The target was a DUF721 domain-containing protein from Gammaproteobacteria. Its site was largely helical, with adjoining loops, and mixed hydrophobic side chains with polar and charged ones.

Target sequence: MKHISEVLKNNLSNFKNISESLDKKTIILKSLKKNMGDLGQHITAAYLEKNNTLIIESINSEASSRIRFEELRIKKICEQLGFVPKKIKCLVKQGY

The binder was a nanobody, numbered sequentially along its chain, and it started as: QVQLQESGGGLVQAGGSLRLSCAASRSLAGVNFTNWYRQPPGMQRELVATIVNLGTTVYADSVKGRFTISRDRARNTVYLQMNSLKPEDTGVYYCNAIRRNLRTGRVYDYWGQGTQVTVSS

Folding the sequences together gives this model.
Amino acid sequence: MKHISEVLKNNLSNFKNISESLDKKTIILKSLKKNMGDLGQHITAAYLEKNNTLIIESINSEASSRIRFEELRIKKICEQLGFVPKKIKCLVKQGY
Amino acid sequence: QVQLQESGGGLVQAGGSLRLSCAASRSLAGVNFTNWYRQPPGMQRELVATIVNLGTTVYADSVKGRFTISRDRARNTVYLQMNSLKPEDTGVYYCNAIRRNLRTGRVYDYWGQGTQVTVSS
Repeated sequence: MKHISEVLKNNLSNFKNISESLDKKTIILKSLKKNMGDLGQHITAAYLEKNNTLIIESINSEASSRIRFEELRIKKICEQLGFVPKKIKCLVKQGY
Repeated sequence: QVQLQESGGGLVQAGGSLRLSCAASRSLAGVNFTNWYRQPPGMQRELVATIVNLGTTVYADSVKGRFTISRDRARNTVYLQMNSLKPEDTGVYYCNAIRRNLRTGRVYDYWGQGTQVTVSS
């Protein structure tokens, strides 16, 4: 039998450190770009804020408006990534 | 409970290839992420590659273009194809699976025992 008790203890005690080692912003962004067709090309950033709001930044207001209509598709993608955002907020990337 | 077992490590010359396997004791369908980490001699464990349930893959910059993570859902197995190996790739390679319970927010983190990869110059 492998050392299941040691693995479980490490999982619980190191949860925050291991979770922080994952490149969550990159995973979220790539998953949205891969699974949202042509609209995905207009997403420039995606990240989860502390209040469980998913921020999606896009290149312009047209893309931002189109993304707002995809809320159910975005939530399904998030569920596959292990979270359910409370709110999705679509922004145009500053400096454009 | 998910048990993970790595295999496929060994000694290989620089420029060579290896394929690592991570066999899971049960379906990975509820697992959000499956990762490969490596621990070089005398160094901390570092993330090498990630595959998410949706199929999205992410790689460390040091292995992009050389390593490919993939999976066989029917065999509950995740692979790491390592090409163009360098001495710097030497280390113990660990398979890791992460599942988050969406209702409670609790995270479960499973690790294999590791498999040694040694790349000689």

All structures and all verdicts on binding were computed, not measured. Each mutant was made from the best design so far, called the parent, and compared with it. Mutations always refer to the binder, and the residues they touch belong to the target.

The first mutant was L102->R, in CDR3, where leucine lay against target E79, G82, F83 and V84. Per the model, binding moved downward from the parent's level. No reliable pose emerged, but a charged group probably suited this largely nonpolar patch poorly.

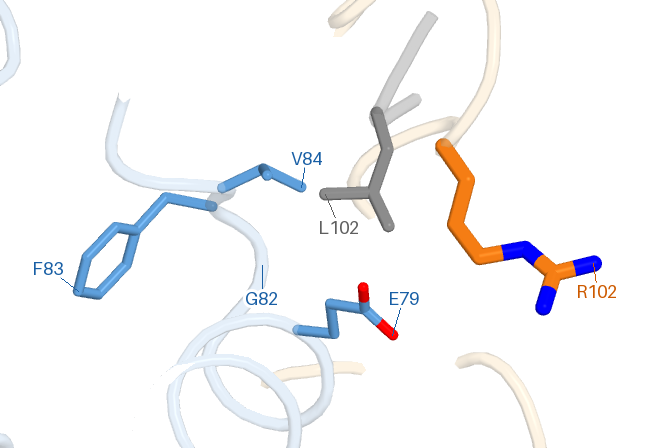
L102->R laid onto the parent's pose beside target E79, G82, F83 and V84, with the old side chain gray, the new one orange and target residues blue. Each close-up shows one of several predicted models, with close polar atoms joined by dashes; the discussion ignores those that don't recur across predictions.

T56->S altered a CDR2 threonine that touched target K30 and hydrogen-bonded to S31. Once it was introduced, the nanobody became a weaker predicted binder. Its placement was uncertain. Serine keeps the hydroxyl but lacks the methyl, which suggested that the methyl's bulk mattered.

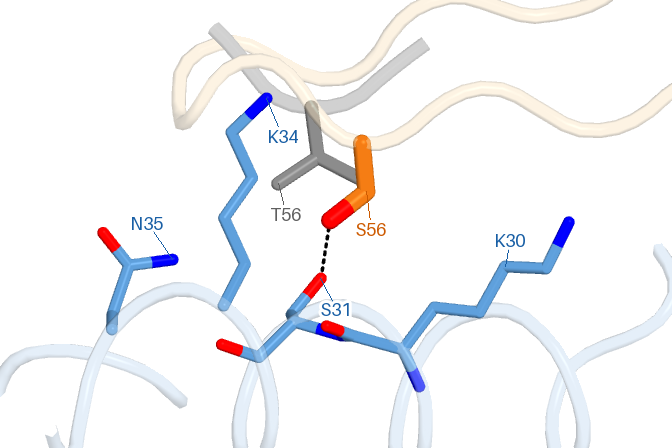
T56->S with target K30, S31, K34 and N35.

L102->Q returned to the leucine on target E79, G82, F83 and V84. Following this mutation, the target was expected to be bound worse than by the parent. The model found no dependable pose. Glutamine is neutral, so polarity or the loss of leucine's shape seemed a better explanation than charge alone.

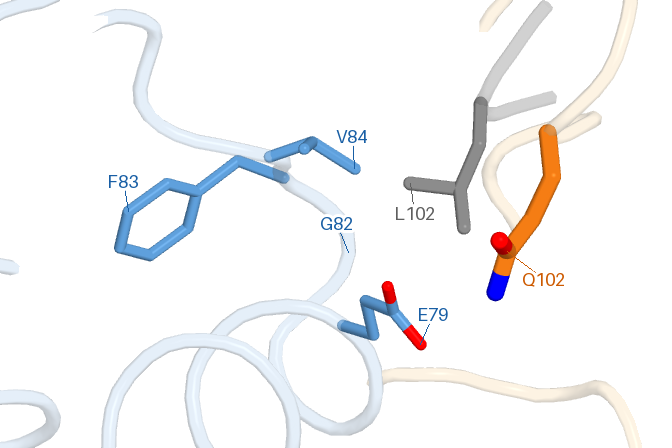
L102->Q laid onto the parent's pose, with target E79, G82, F83 and V84.

V58->P replaced a CDR2 valine resting on target T26. The prediction was a regression from the parent. The complex could not be placed with confidence. Proline removes a backbone NH and may have distorted this stretch of the nanobody.

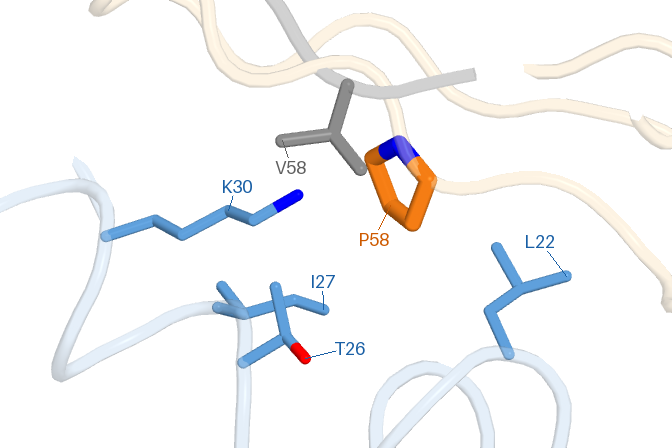
V58->P with target L22, T26, I27 and K30.

Y110->Q changed a CDR3 tyrosine that only grazed target N11. Modelled binding moved neither up nor down. Glutamine found no consistent partner, the binder shifted, and its V58 left target T26. The tyrosine had apparently contributed little.

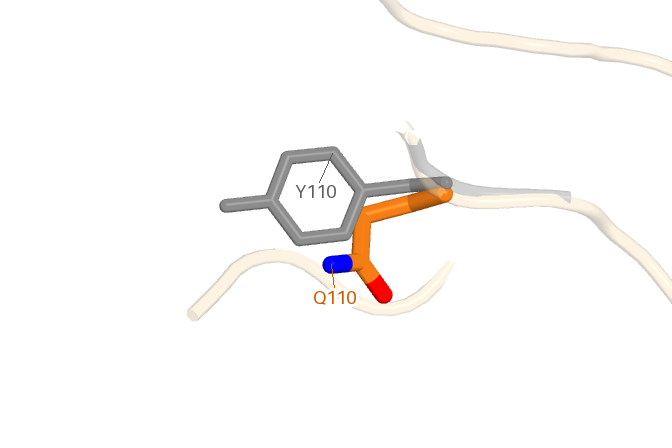
Y110->Q, with the parent laid onto the new pose and no target residue close enough to draw.

F33->W enlarged a CDR1 ring nestled against target L22, I27 and L81. With it, the nanobody was predicted to bind neither more tightly nor more weakly. In an altered pose, tryptophan kept I27 and hydrogen-bonded to the L81 backbone, perhaps offsetting the packing it gave up.

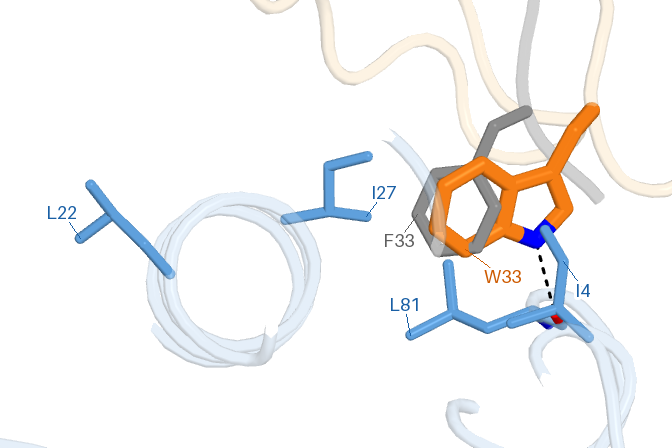
F33->W with target I4, L22, I27 and L81.

V52->T put a hydroxyl into a CDR2 side chain that touched target L81. The target was then predicted to be bound better, and this mutant became the parent. Threonine, similar in shape to valine, still touched L81. The binder settled differently, bringing its framework L47 against target S21 and its L54 against target L81, so the benefit may have been indirect.

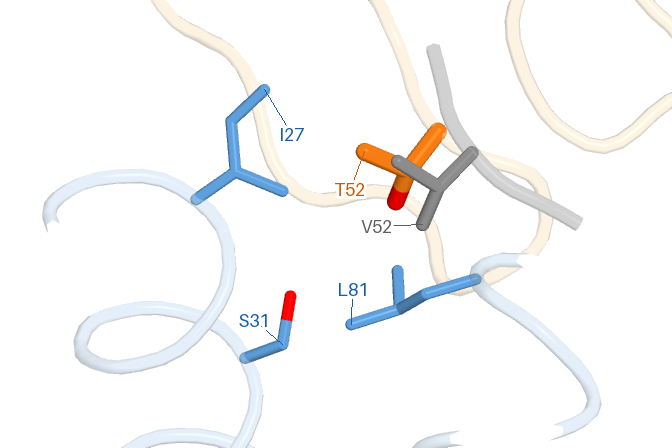
V52->T with target I27, S31 and L81.

T56->G removed the side chain that met target K30 and hydrogen-bonded to S31. The computed result was a large regression from the parent. No trustworthy pose remained. Glycine offers nothing to pack with and loosens the backbone, which could explain a steeper loss than with serine.

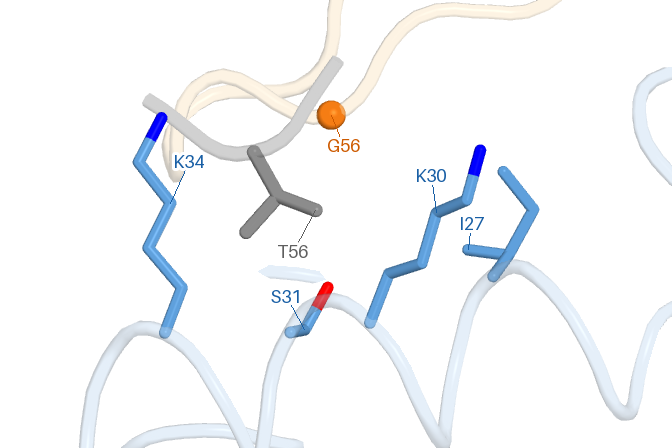
T56->G with target I27, K30, S31 and K34.

N53->H replaced a CDR2 asparagine hydrogen-bonded to target Q80. Per the model, binding went down. Histidine kept a hydrogen bond to Q80 and also leaned on it, but the binder moved. Its L54 gained target N35 and lost L81, its N32 left target G82, and its G55 lost a backbone hydrogen bond to target K34. The ring probably disturbed its neighbors' fit.

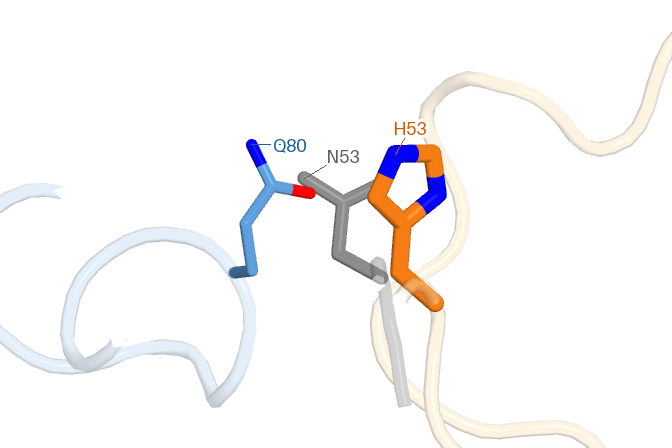
N53->H with target Q80.

L54->P changed the CDR2 leucine lying on target I77, Q80 and L81. Once proline was in place, the nanobody became a tighter predicted binder, and the mutation was carried forward. Proline kept those partners, added S31, and made a backbone hydrogen bond to target N35. Among other rearrangements, binder N32 bonded to the target E79 backbone, binder F33 traded target I27 for F15, and binder L47 and G55 lost contacts. The rigid ring may have held the loop in a shape suited to the target's helices.

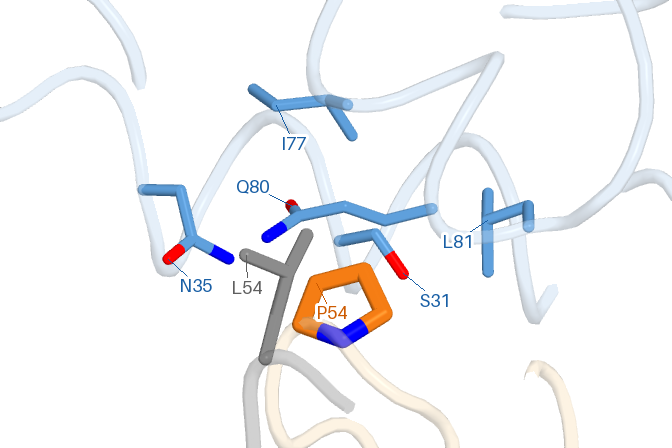
L54->P with target S31, N35, I77, Q80 and L81.

T56->V swapped a hydroxyl for a methyl where threonine touched target K30 and hydrogen-bonded to the side chain and backbone of S31. Following the swap, the target was expected to be bound better, making this the new parent. Valine gave up the hydrogen bonds and fitted against I27, K30 and S31. Binder L47 reached target I18, while binder V58 left target I27. Taken with serine and glycine, this suggested that branched bulk mattered more here than hydrogen bonding.

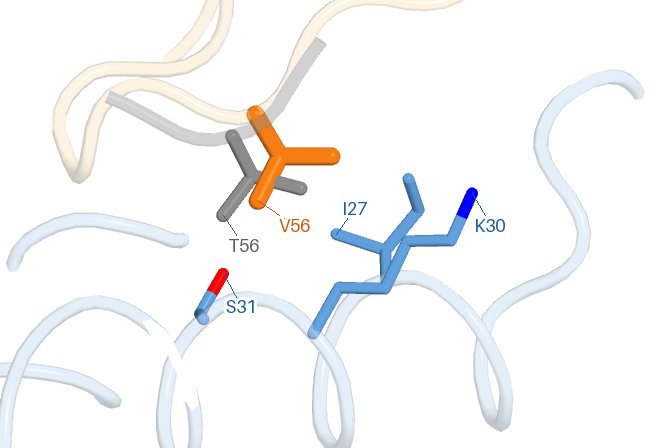
T56->V with target I27, K30 and S31.

I98->F enlarged a CDR3 residue seated on target N14, F15 and I18. The model placed this mutant below the parent. Phenylalanine held no lasting contact and the binder was displaced, its F33 and R100 losing target F15 and its V56 losing target I27. The ring was probably too bulky for the space.

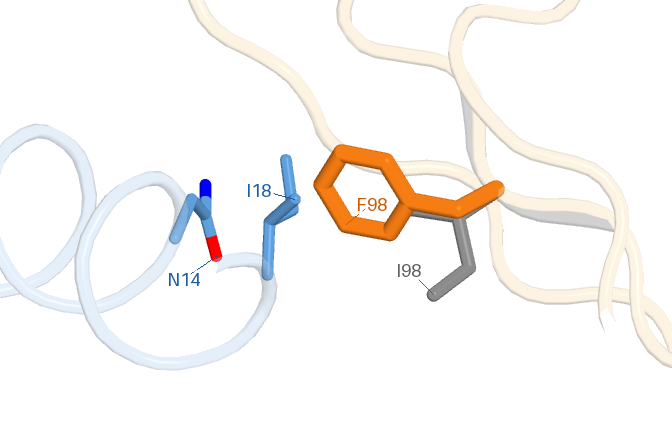
I98->F, with the parent laid onto the new pose, beside target N14 and I18.

V107->D put a charge where a CDR3 valine touched target N11, L12 and F15 and made a backbone hydrogen bond to N11. Predicted binding moved upward, and the mutation was kept. Aspartate stayed against F15 and hydrogen-bonded to S13, although binder T50, R100 and D109 lost contacts with target L22, G82 and N11, respectively. A short polar side chain plausibly suited the serine in this target loop.

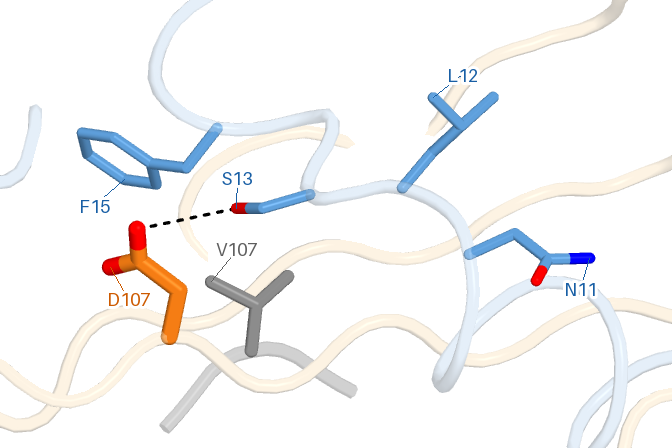
V107->D with target N11, L12, S13 and F15.

R99->S shortened a CDR3 arginine that merely brushed target F15. The nanobody became neither a tighter nor a weaker binder in the model. Serine was just as marginal, so this side chain seemed to matter little, even though binder D107 lost its bond to target S13 and binder D109 no longer rested on target N14.

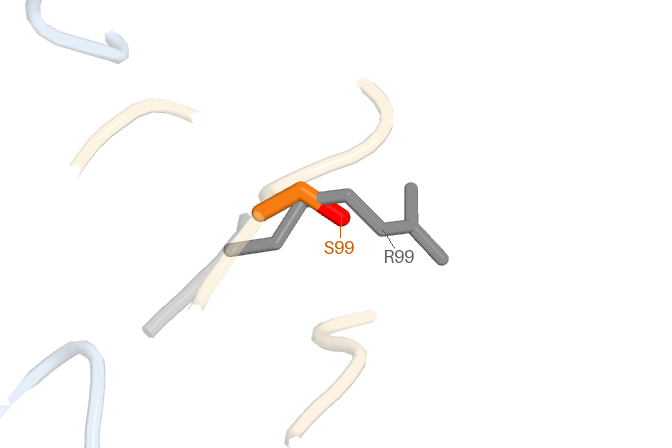
R99->S, with no target residue close enough to draw.

L102->R was tried again in the current parent, whose leucine still covered target E79, G82, F83 and V84. The target was predicted to be bound worse. Arginine formed a salt bridge with E79 but abandoned the rest of the patch, and binder D107 lost its bond to target S13. As with the earlier mutants here, a polar side chain apparently could not replace leucine's packing.

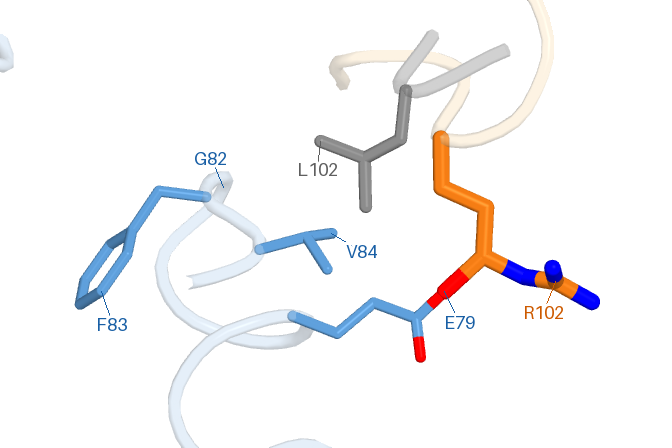
L102->R with target E79, G82, F83 and V84.

D109->Q lengthened and neutralized a CDR3 residue that touched target N14 and hydrogen-bonded to its backbone. The computed outcome was a step back from the parent. Glutamine bonded to N14 and the N11 backbone, but the binder repositioned, separating its V56 from target I27 and its D107 from target S13. Those losses may have outweighed the new bonds.

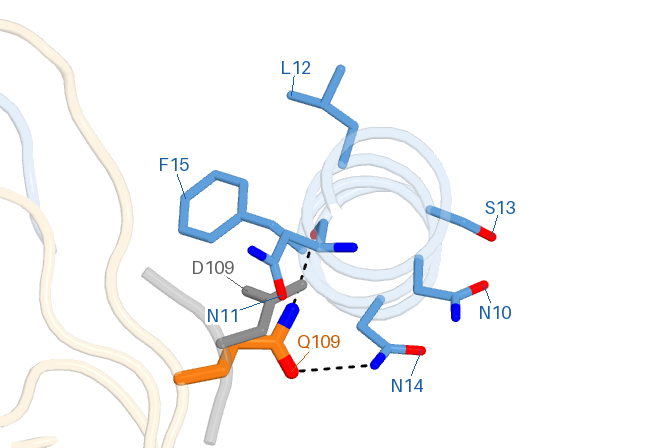
D109->Q with target N10, N11, L12, S13, N14 and F15.

N53->Y placed a large ring where asparagine now simply rested against target Q80. Per the model, binding declined. Tyrosine touched the same residue, so the contacts did not explain the loss, though histidine had also fared poorly here.

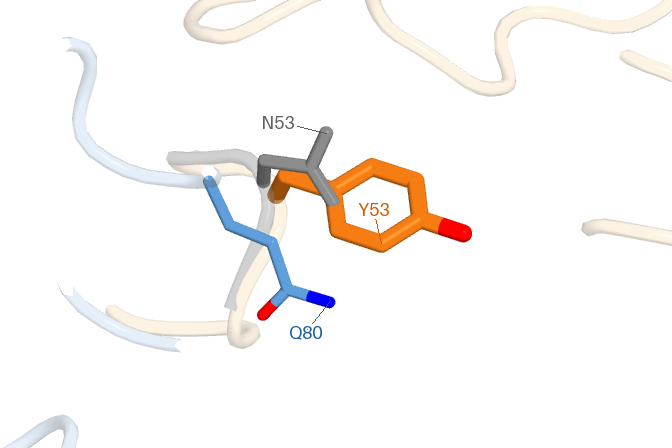
N53->Y with target Q80.

The best design overall was V52->T + L54->P + T56->V + V107->D. It was predicted to bind far better than the starting nanobody, with a confidently modelled interface.

Final sequence: QVQLQESGGGLVQAGGSLRLSCAASRSLAGVNFTNWYRQPPGMQRELVATITNPGVTVYADSVKGRFTISRDRARNTVYLQMNSLKPEDTGVYYCNAIRRNLRTGRDYDYWGQGTQVTVSS

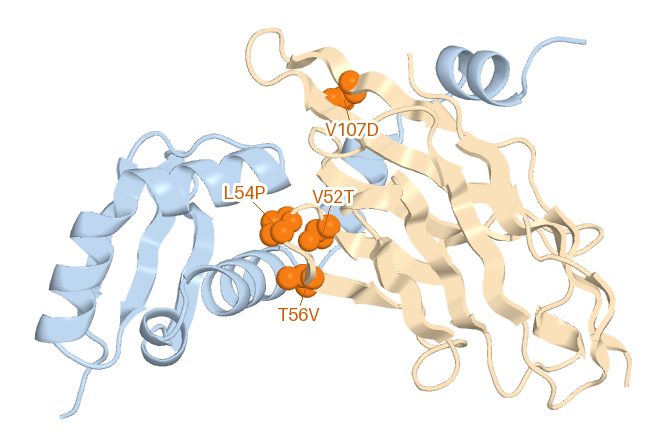
The final complex, with the target pale blue, the binder pale orange and side chains that differ from the start as orange spheres.

Against this target, the predictions favored compact side chains fitted closely to its helices. In CDR2, that meant threonine at 52 against target L81, proline at 54 against S31, I77, Q80 and L81, and a branched, nonpolar valine at 56 against I27, K30 and S31, with a small asparagine at 53 beside Q80. In CDR1, binder N32 bonded to the backbone of target E79 and Q80, and an aromatic ring at 33 covered target F15, I18 and L22. CDR3 did best with isoleucine at 98 on target N14, F15 and I18, leucine at 102 on the patch around F83 and V84, and aspartates at 107 and 109 near target S13 and N14. Binder positions 99 and 110 tolerated the substitutions tried.

The predictions argued against rings at binder positions 53 and 98, smaller residues at 56, proline at 58, polar or charged residues at 102, and glutamine at 109. A new hydrogen bond or salt bridge was generally not favored when it cost packing across the rest of the interface, although aspartate at 107 showed that such a trade could sometimes pay.